The target is a hemin receptor, or possibly one domain of it, and the binder is an antibody Fv with a heavy chain (HC) and a light chain (LC).

Target sequence: MNVQFGKLGPHEECELELLLSGEKPIALFYDLLPTEFLEHLEQGTLSMLSKDIETSLPLPFSIMLIYKDAPLANLNELVLCIEKSLKETQLEDRLELDRRIGQLLGYSTQDIEFYIQHVSNFYARSRT

Starting design: VH: QVQLVQSGAEVKKPGASVKVSCKASGYTFTKLPIHWVRQAPGQGLEWMGYINPDSGDASYHQNFKDRVTMTRDTSISTAYMELSRLRSDDTAVYYCARLSFSRKNVEDRGIWGQGTTVTVSS VL: DIVMSQSPSSLSASVGDRVTITCKSSQSLLLLGKDLNFLAWYQQKPGKSPKLLIYWASRRESGVPDRFSGSGSGTDFTLTISSLQPEDFATYYCQQYLSGLTFGQGTKLEIK

The target site includes a strand and loop at Leu28 to Leu32, a loop at Glu54 to Phe61, and helical residues such as Glu15, Ile82, Ile101 and Tyr115. Binder residues are marked HC or LC and numbered sequentially along each chain; unmarked residues belong to the target. All structures and binding effects here are computed, not measured.

Would you expect HC p.Ser100Asn + LC p.Gly33Phe to help the binder engage the target? These positions lie in CDR-H3 and CDR-L1, and their original contacts are unknown because the starting design cannot be placed reliably.

Yes, the pair is predicted to help, and both mutations are kept. LC Phe33 nestles against Asp98, Ile101, Gly102, Tyr107, Ile112 and Tyr115, while HC Asn100 makes no lasting contact. Burying a ring among largely hydrophobic neighbours is a plausible benefit, but this round cannot separate the two mutations.

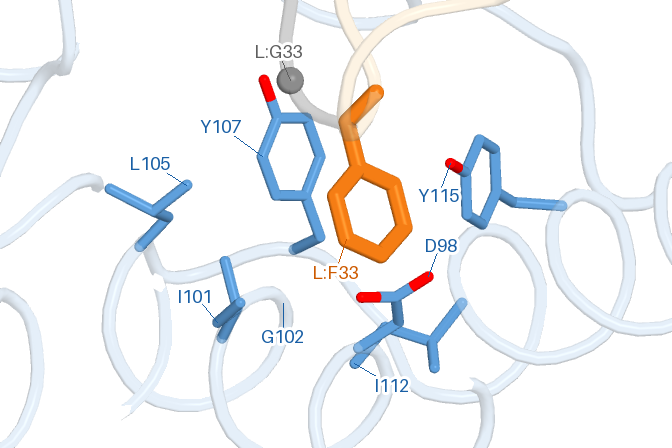
LC p.Gly33Phe, with the old residue gray, the new one orange, and target residues including Ile101, Tyr107 and Tyr115 blue. Only one of the repeated predictions is pictured each time, with dashes for its possible hydrogen bonds; only those that persist from model to model count as bonds in the text.

Does LC p.Leu32Val gain or lose affinity against the best design so far? This CDR-L1 leucine touches Ile82, and its backbone hydrogen-bonds to Tyr115.

It gains predicted affinity and is carried forward. The valine rests against Asp98, Ile101 and Tyr115. Elsewhere, LC Asp76 gains a salt bridge with Arg125 and HC Ser102 loses its hydrogen bond to Asp31. A smaller side chain may let the loop settle more comfortably.

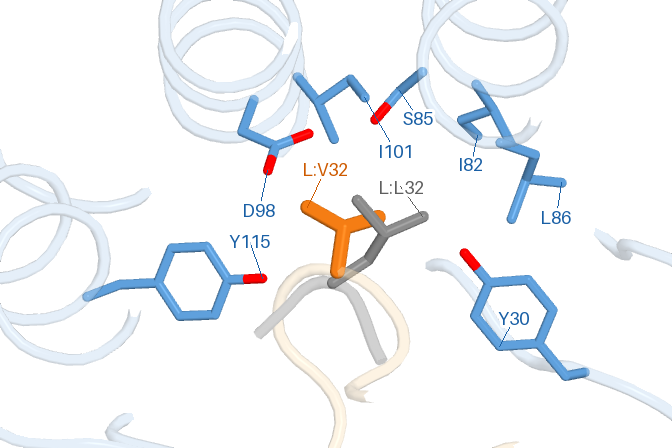
LC p.Leu32Val with target Ile82, Asp98, Ile101 and Tyr115.

Should LC p.Lys34Thr bind worse than the best design so far? This CDR-L1 lysine forms a salt bridge with Glu15, hydrogen-bonds to the Leu28 backbone and lies against Leu28 and Tyr30.

Yes, it is predicted to bind far worse, so lysine stays. Threonine only grazes Glu12. It probably lacks both the reach and the charge to replace lysine, whose long stem can cover hydrophobic groups while its tip pairs with an acid.

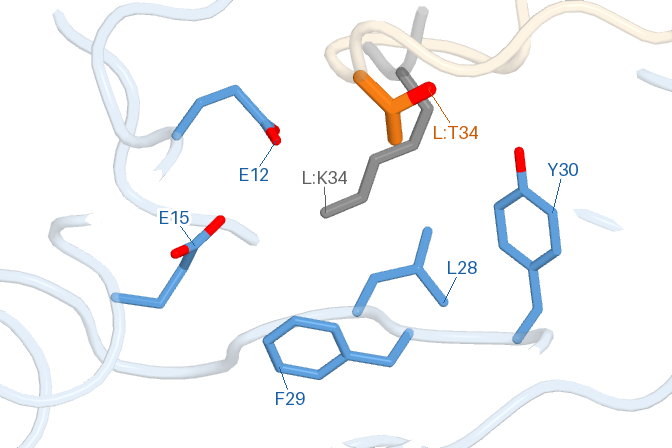
LC p.Lys34Thr with target Glu12, Glu15, Leu28 and Tyr30.

Is LC p.Val32Gly likely to help engagement? It removes the CDR-L1 side chain that meets Asp98, Ile101 and Tyr115.

Yes, modelled engagement improves, and this becomes the best design so far. Glycine only brushes Leu28, Tyr30, Ile82, Ile101 and Leu105. The binder repositions: HC His35 trades its hydrogen bond to the Pro58 backbone for one to the Ser56 backbone, HC Tyr50 meets Ser56, and HC Asn52 bonds to Glu54. The trend from leucine through valine to glycine suggests that room or flexibility matters more here than side-chain contact.

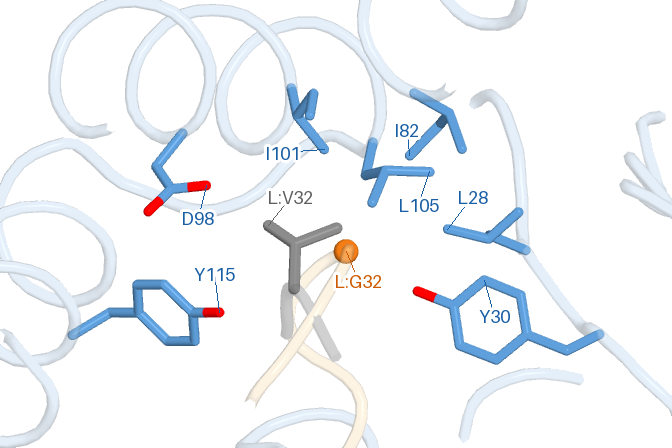
LC p.Val32Gly with target Tyr30, Ile82, Ile101 and Tyr115.

Does affinity rise or fall with LC p.Gly100Pro? The backbone of this CDR-L3 glycine hydrogen-bonds to Ser56.

Computed affinity falls, and glycine is retained. Proline loses that bond and just skims Pro58, while the binder shifts and gives up its new heavy-chain bonds to Glu54 and Ser56. Proline's rigid backbone, which has no amide hydrogen, probably suits this turn poorly.

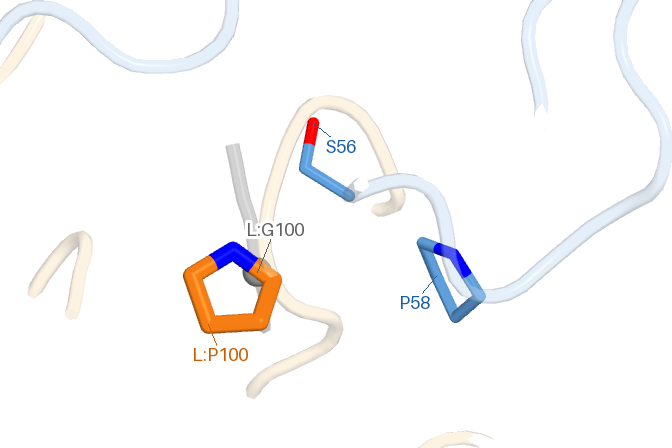
LC p.Gly100Pro with target Ser56 and Pro58.

Would HC p.Arg103Gln weaken binding? This CDR-H3 arginine contacts Asp31 and Leu32, holding Asp31 through both a salt bridge and a hydrogen bond from its own backbone.

No, predicted binding is about the same, and the mutation is not adopted. Glutamine keeps the packing and backbone bond without the salt bridge. The charge therefore seems dispensable, although a new bond from the LC Ser73 backbone to His118 may compensate.

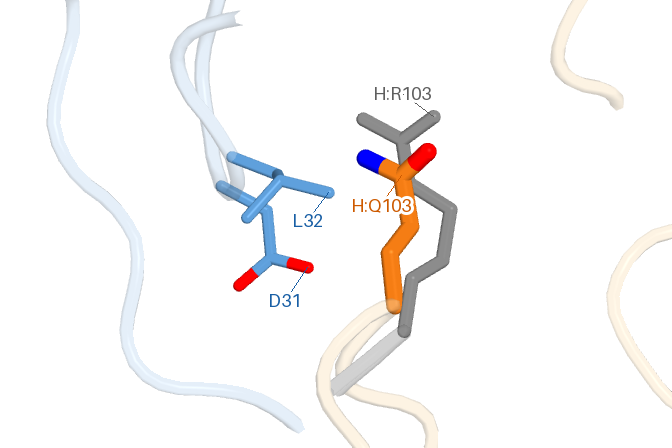
HC p.Arg103Gln with target Asp31 and Leu32.

Would you expect LC p.Phe33Trp to help? The CDR-L1 phenylalanine occupies the pocket lined by Ile101, Gly102, Tyr107, Ile112 and Tyr115, beside Asp98.

No, it is predicted to hinder engagement greatly, so phenylalanine stays. Tryptophan hydrogen-bonds to the Asp98 backbone and also reaches Leu105 and Asp111, but the binder moves. The larger ring may fit only at a cost to the surrounding interface.

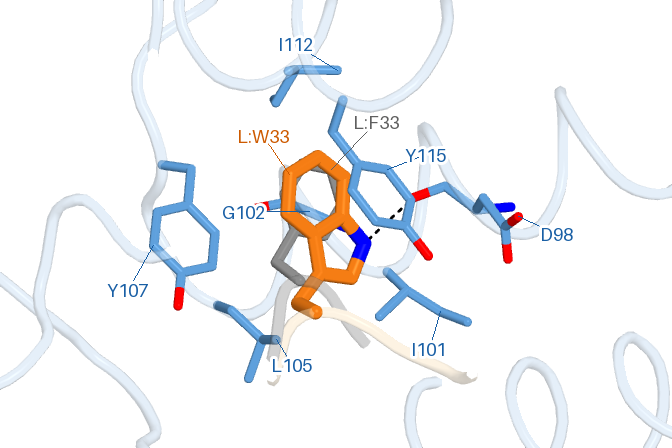
LC p.Phe33Trp with target Asp98, Ile101, Leu105 and Tyr115.

Does LC p.Ser99Leu gain or lose affinity? This CDR-L3 serine hydrogen-bonds to the Leu86 backbone.

Neither: expected affinity is roughly conserved, and serine remains. Leucine leans on Leu86 and Lys87, perhaps making up for the lost bond. The binder also shifts and loses the heavy-chain bonds to Glu54 and Ser56, so their loss need not be costly in itself.

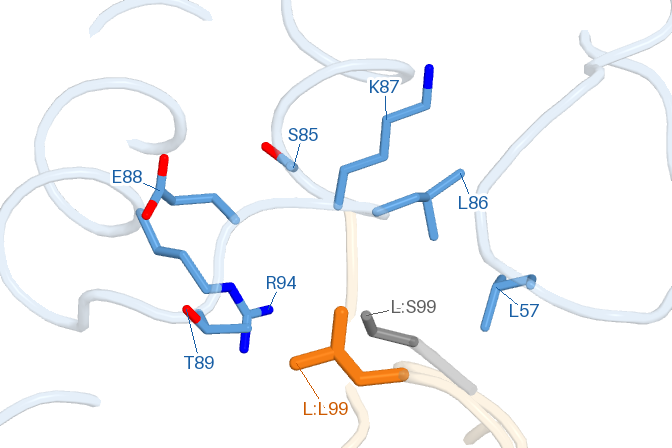
LC p.Ser99Leu with target Leu86 and Lys87.

Should we expect poorer binding from LC p.Asp35Gly? This CDR-L1 aspartate lies against Glu12 and bonds to it through its own backbone.

Yes, modelled binding is worse, and the mutation is dropped. Glycine holds no stable contact, and the binder shifts. Added flexibility may loosen a stretch of backbone that needs to face Glu12.

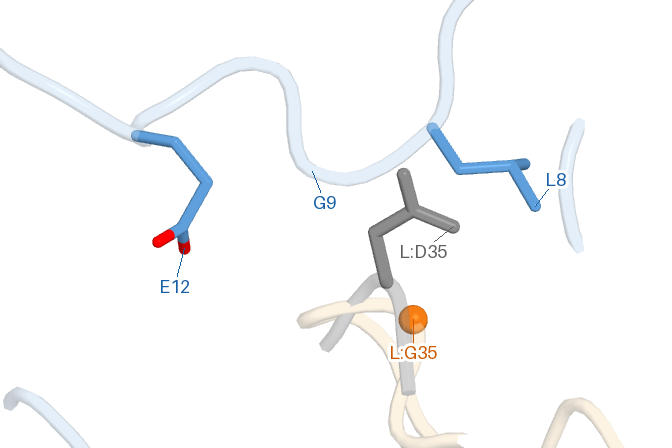
LC p.Asp35Gly with target Leu8, Gly9 and Glu12.

Might LC p.Leu31Ile improve engagement? This CDR-L1 leucine sits among Tyr30, Ile82 and Leu86, with its backbone hydrogen-bonded to Tyr30.

No, predicted engagement is far poorer, so leucine is kept. Isoleucine still touches Tyr30 and Leu86 but loses Ile82 and the hydrogen bond as the binder moves. The two side chains are isomers, which points to shape, with branching next to the backbone probably spoiling the fit.

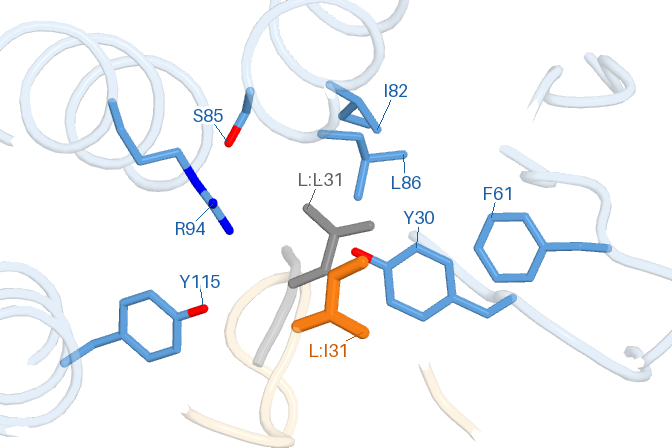
LC p.Leu31Ile with target Tyr30, Ile82 and Leu86.

Which way does affinity go with LC p.Leu30Asp? This CDR-L1 leucine rests on Tyr115, and its backbone bonds to Arg94.

Computed affinity drops sharply, and the mutation is set aside. Aspartate keeps both contacts despite a shift of the binder, so the local contacts do not explain the loss. One possibility is the cost of drawing a charged group out of water to lie against an aromatic ring.

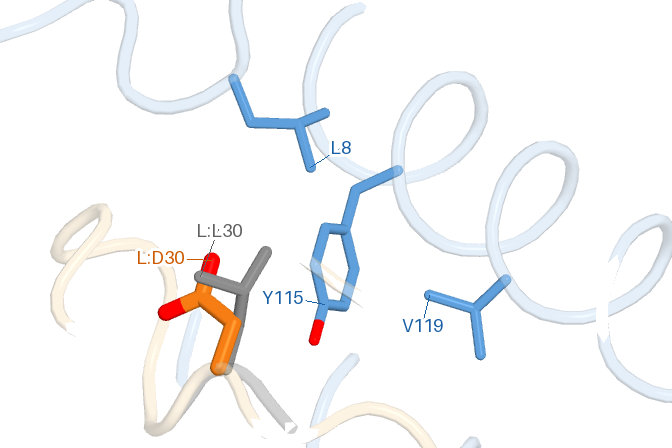
LC p.Leu30Asp with target Leu8, Tyr115 and Val119.

Should LC p.Ser28Tyr bind less well than the best design so far? This CDR-L1 serine touches Val119 and bonds to Arg94 through its backbone.

Yes, it is predicted to bind worse, and serine stays. Tyrosine preserves those contacts, adds packing against Arg94 and Leu95, and hydrogen-bonds to Asp98. These gains do not account for the result, though the accompanying shift suggests that the bulk may disturb the fit elsewhere.

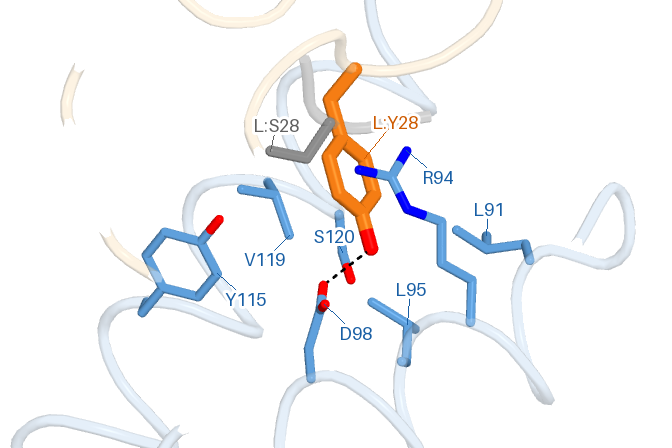
LC p.Ser28Tyr with target Arg94, Leu95, Asp98 and Val119.

Would LC p.Leu31Ser help the binder engage? It puts a small polar residue in place of the CDR-L1 leucine that meets Tyr30, Ile82 and Leu86.

No, it is expected to hinder engagement severely and is discarded. The binder can no longer be placed with confidence. Together with the isoleucine round, this suggests that the patch needs hydrophobic bulk of a particular shape.

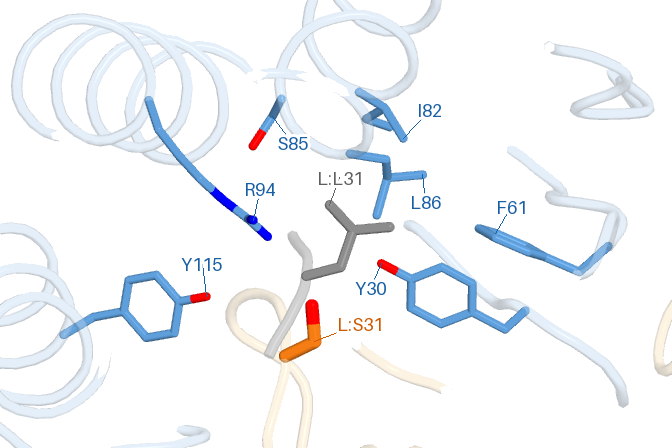
LC p.Leu31Ser with target Tyr30, Ile82 and Leu86.

Is affinity gained or lost with HC p.Arg103Trp? The CDR-H3 arginine supplies the backbone bond and salt bridge to Asp31 and also touches Leu32.

Predicted affinity is lower, so arginine remains. The binder shifts, and tryptophan finds no consistent partner. Since glutamine is tolerated, the likely problem is a bulky, rigid ring where a slender, flexible chain fits.

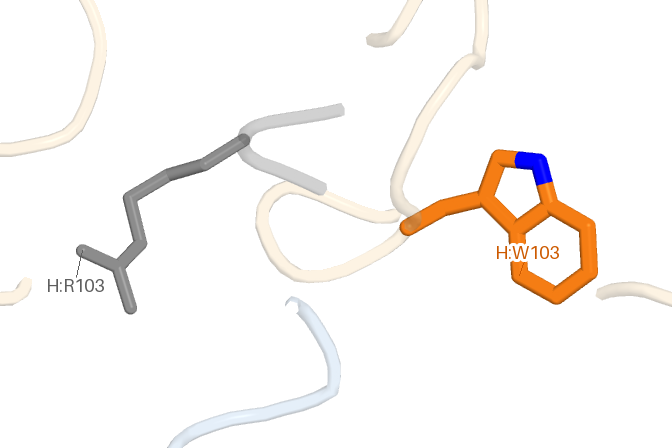
HC p.Arg103Trp, with the old binder laid onto the new pose and no target residue near enough to draw.

Would LC p.Leu31Phe + LC p.Phe33Leu make binding worse? This swaps the CDR-L1 leucine beside Tyr30, Ile82 and Leu86 with the phenylalanine in the pocket around Ile101 and Tyr115.

Yes, computed binding is worse, and neither mutation is kept. LC Phe31 retains the backbone bond to Tyr30 and adds Ser85 but stops packing against Tyr30. LC Leu33 keeps its pocket neighbours except Asp98, and the binder shifts. Each site may prefer its previous shape, but the loss cannot be assigned to either mutation alone.

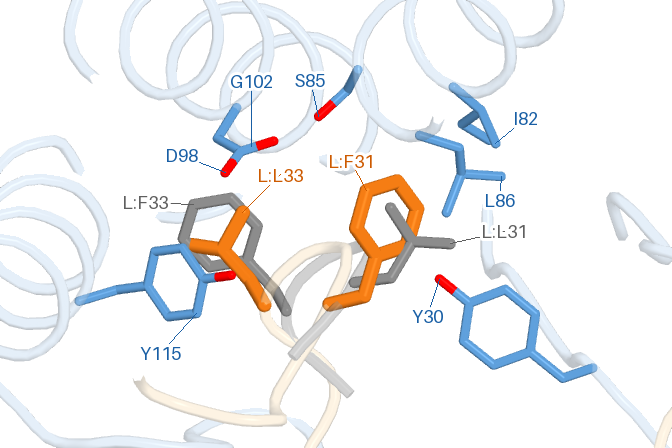
LC p.Leu31Phe + LC p.Phe33Leu with target Tyr30, Ile82, Ser85, Asp98 and Tyr115.

Which design is best overall?

It is the one from the fourth round, which differs from the start by HC p.Ser100Asn + LC p.Leu32Gly + LC p.Gly33Phe. It is predicted to bind far better than the starting design, with moderate confidence in the modelled interface.

Final design: VH: QVQLVQSGAEVKKPGASVKVSCKASGYTFTKLPIHWVRQAPGQGLEWMGYINPDSGDASYHQNFKDRVTMTRDTSISTAYMELSRLRSDDTAVYYCARLNFSRKNVEDRGIWGQGTTVTVSS VL: DIVMSQSPSSLSASVGDRVTITCKSSQSLLLGFKDLNFLAWYQQKPGKSPKLLIYWASRRESGVPDRFSGSGSGTDFTLTISSLQPEDFATYYCQQYLSGLTFGQGTKLEIK

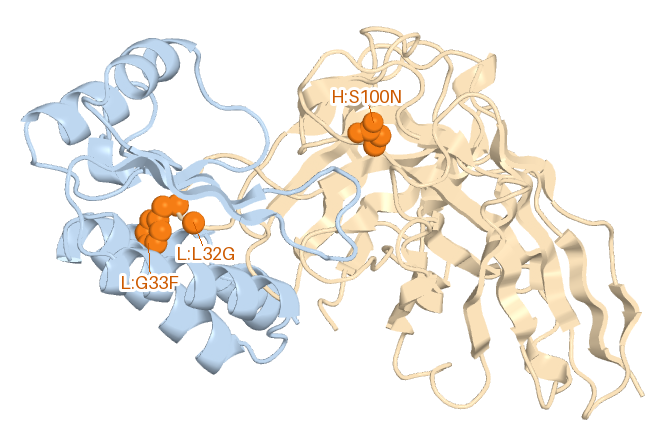
The final complex, with the target pale blue, the binder pale orange and the side chains that differ from the start as orange spheres.

What does this target want from a binder?

The predictions favor an interface built around CDR-L1: hydrophobic LC Leu30 against Tyr115, LC Leu31 among Tyr30, Ile82 and Leu86, a minimal residue at LC position 32, and LC Phe33 in the pocket around Ile101. They also favor the long, positive LC Lys34 reaching Glu15, and LC Asp35 beside Glu12. The heavy chain and CDR-L3 hold the target loop from Glu54 to Pro60, with glycine preferred to proline at LC position 100. There is latitude for arginine or glutamine at HC position 103 and for serine or leucine at LC position 99.

The predictions weigh most heavily against aspartate at LC position 30, isoleucine or serine at LC 31, tryptophan at LC 33 and threonine at LC 34. They also discourage glycine at LC 35 and large rings at LC 28 or HC 103.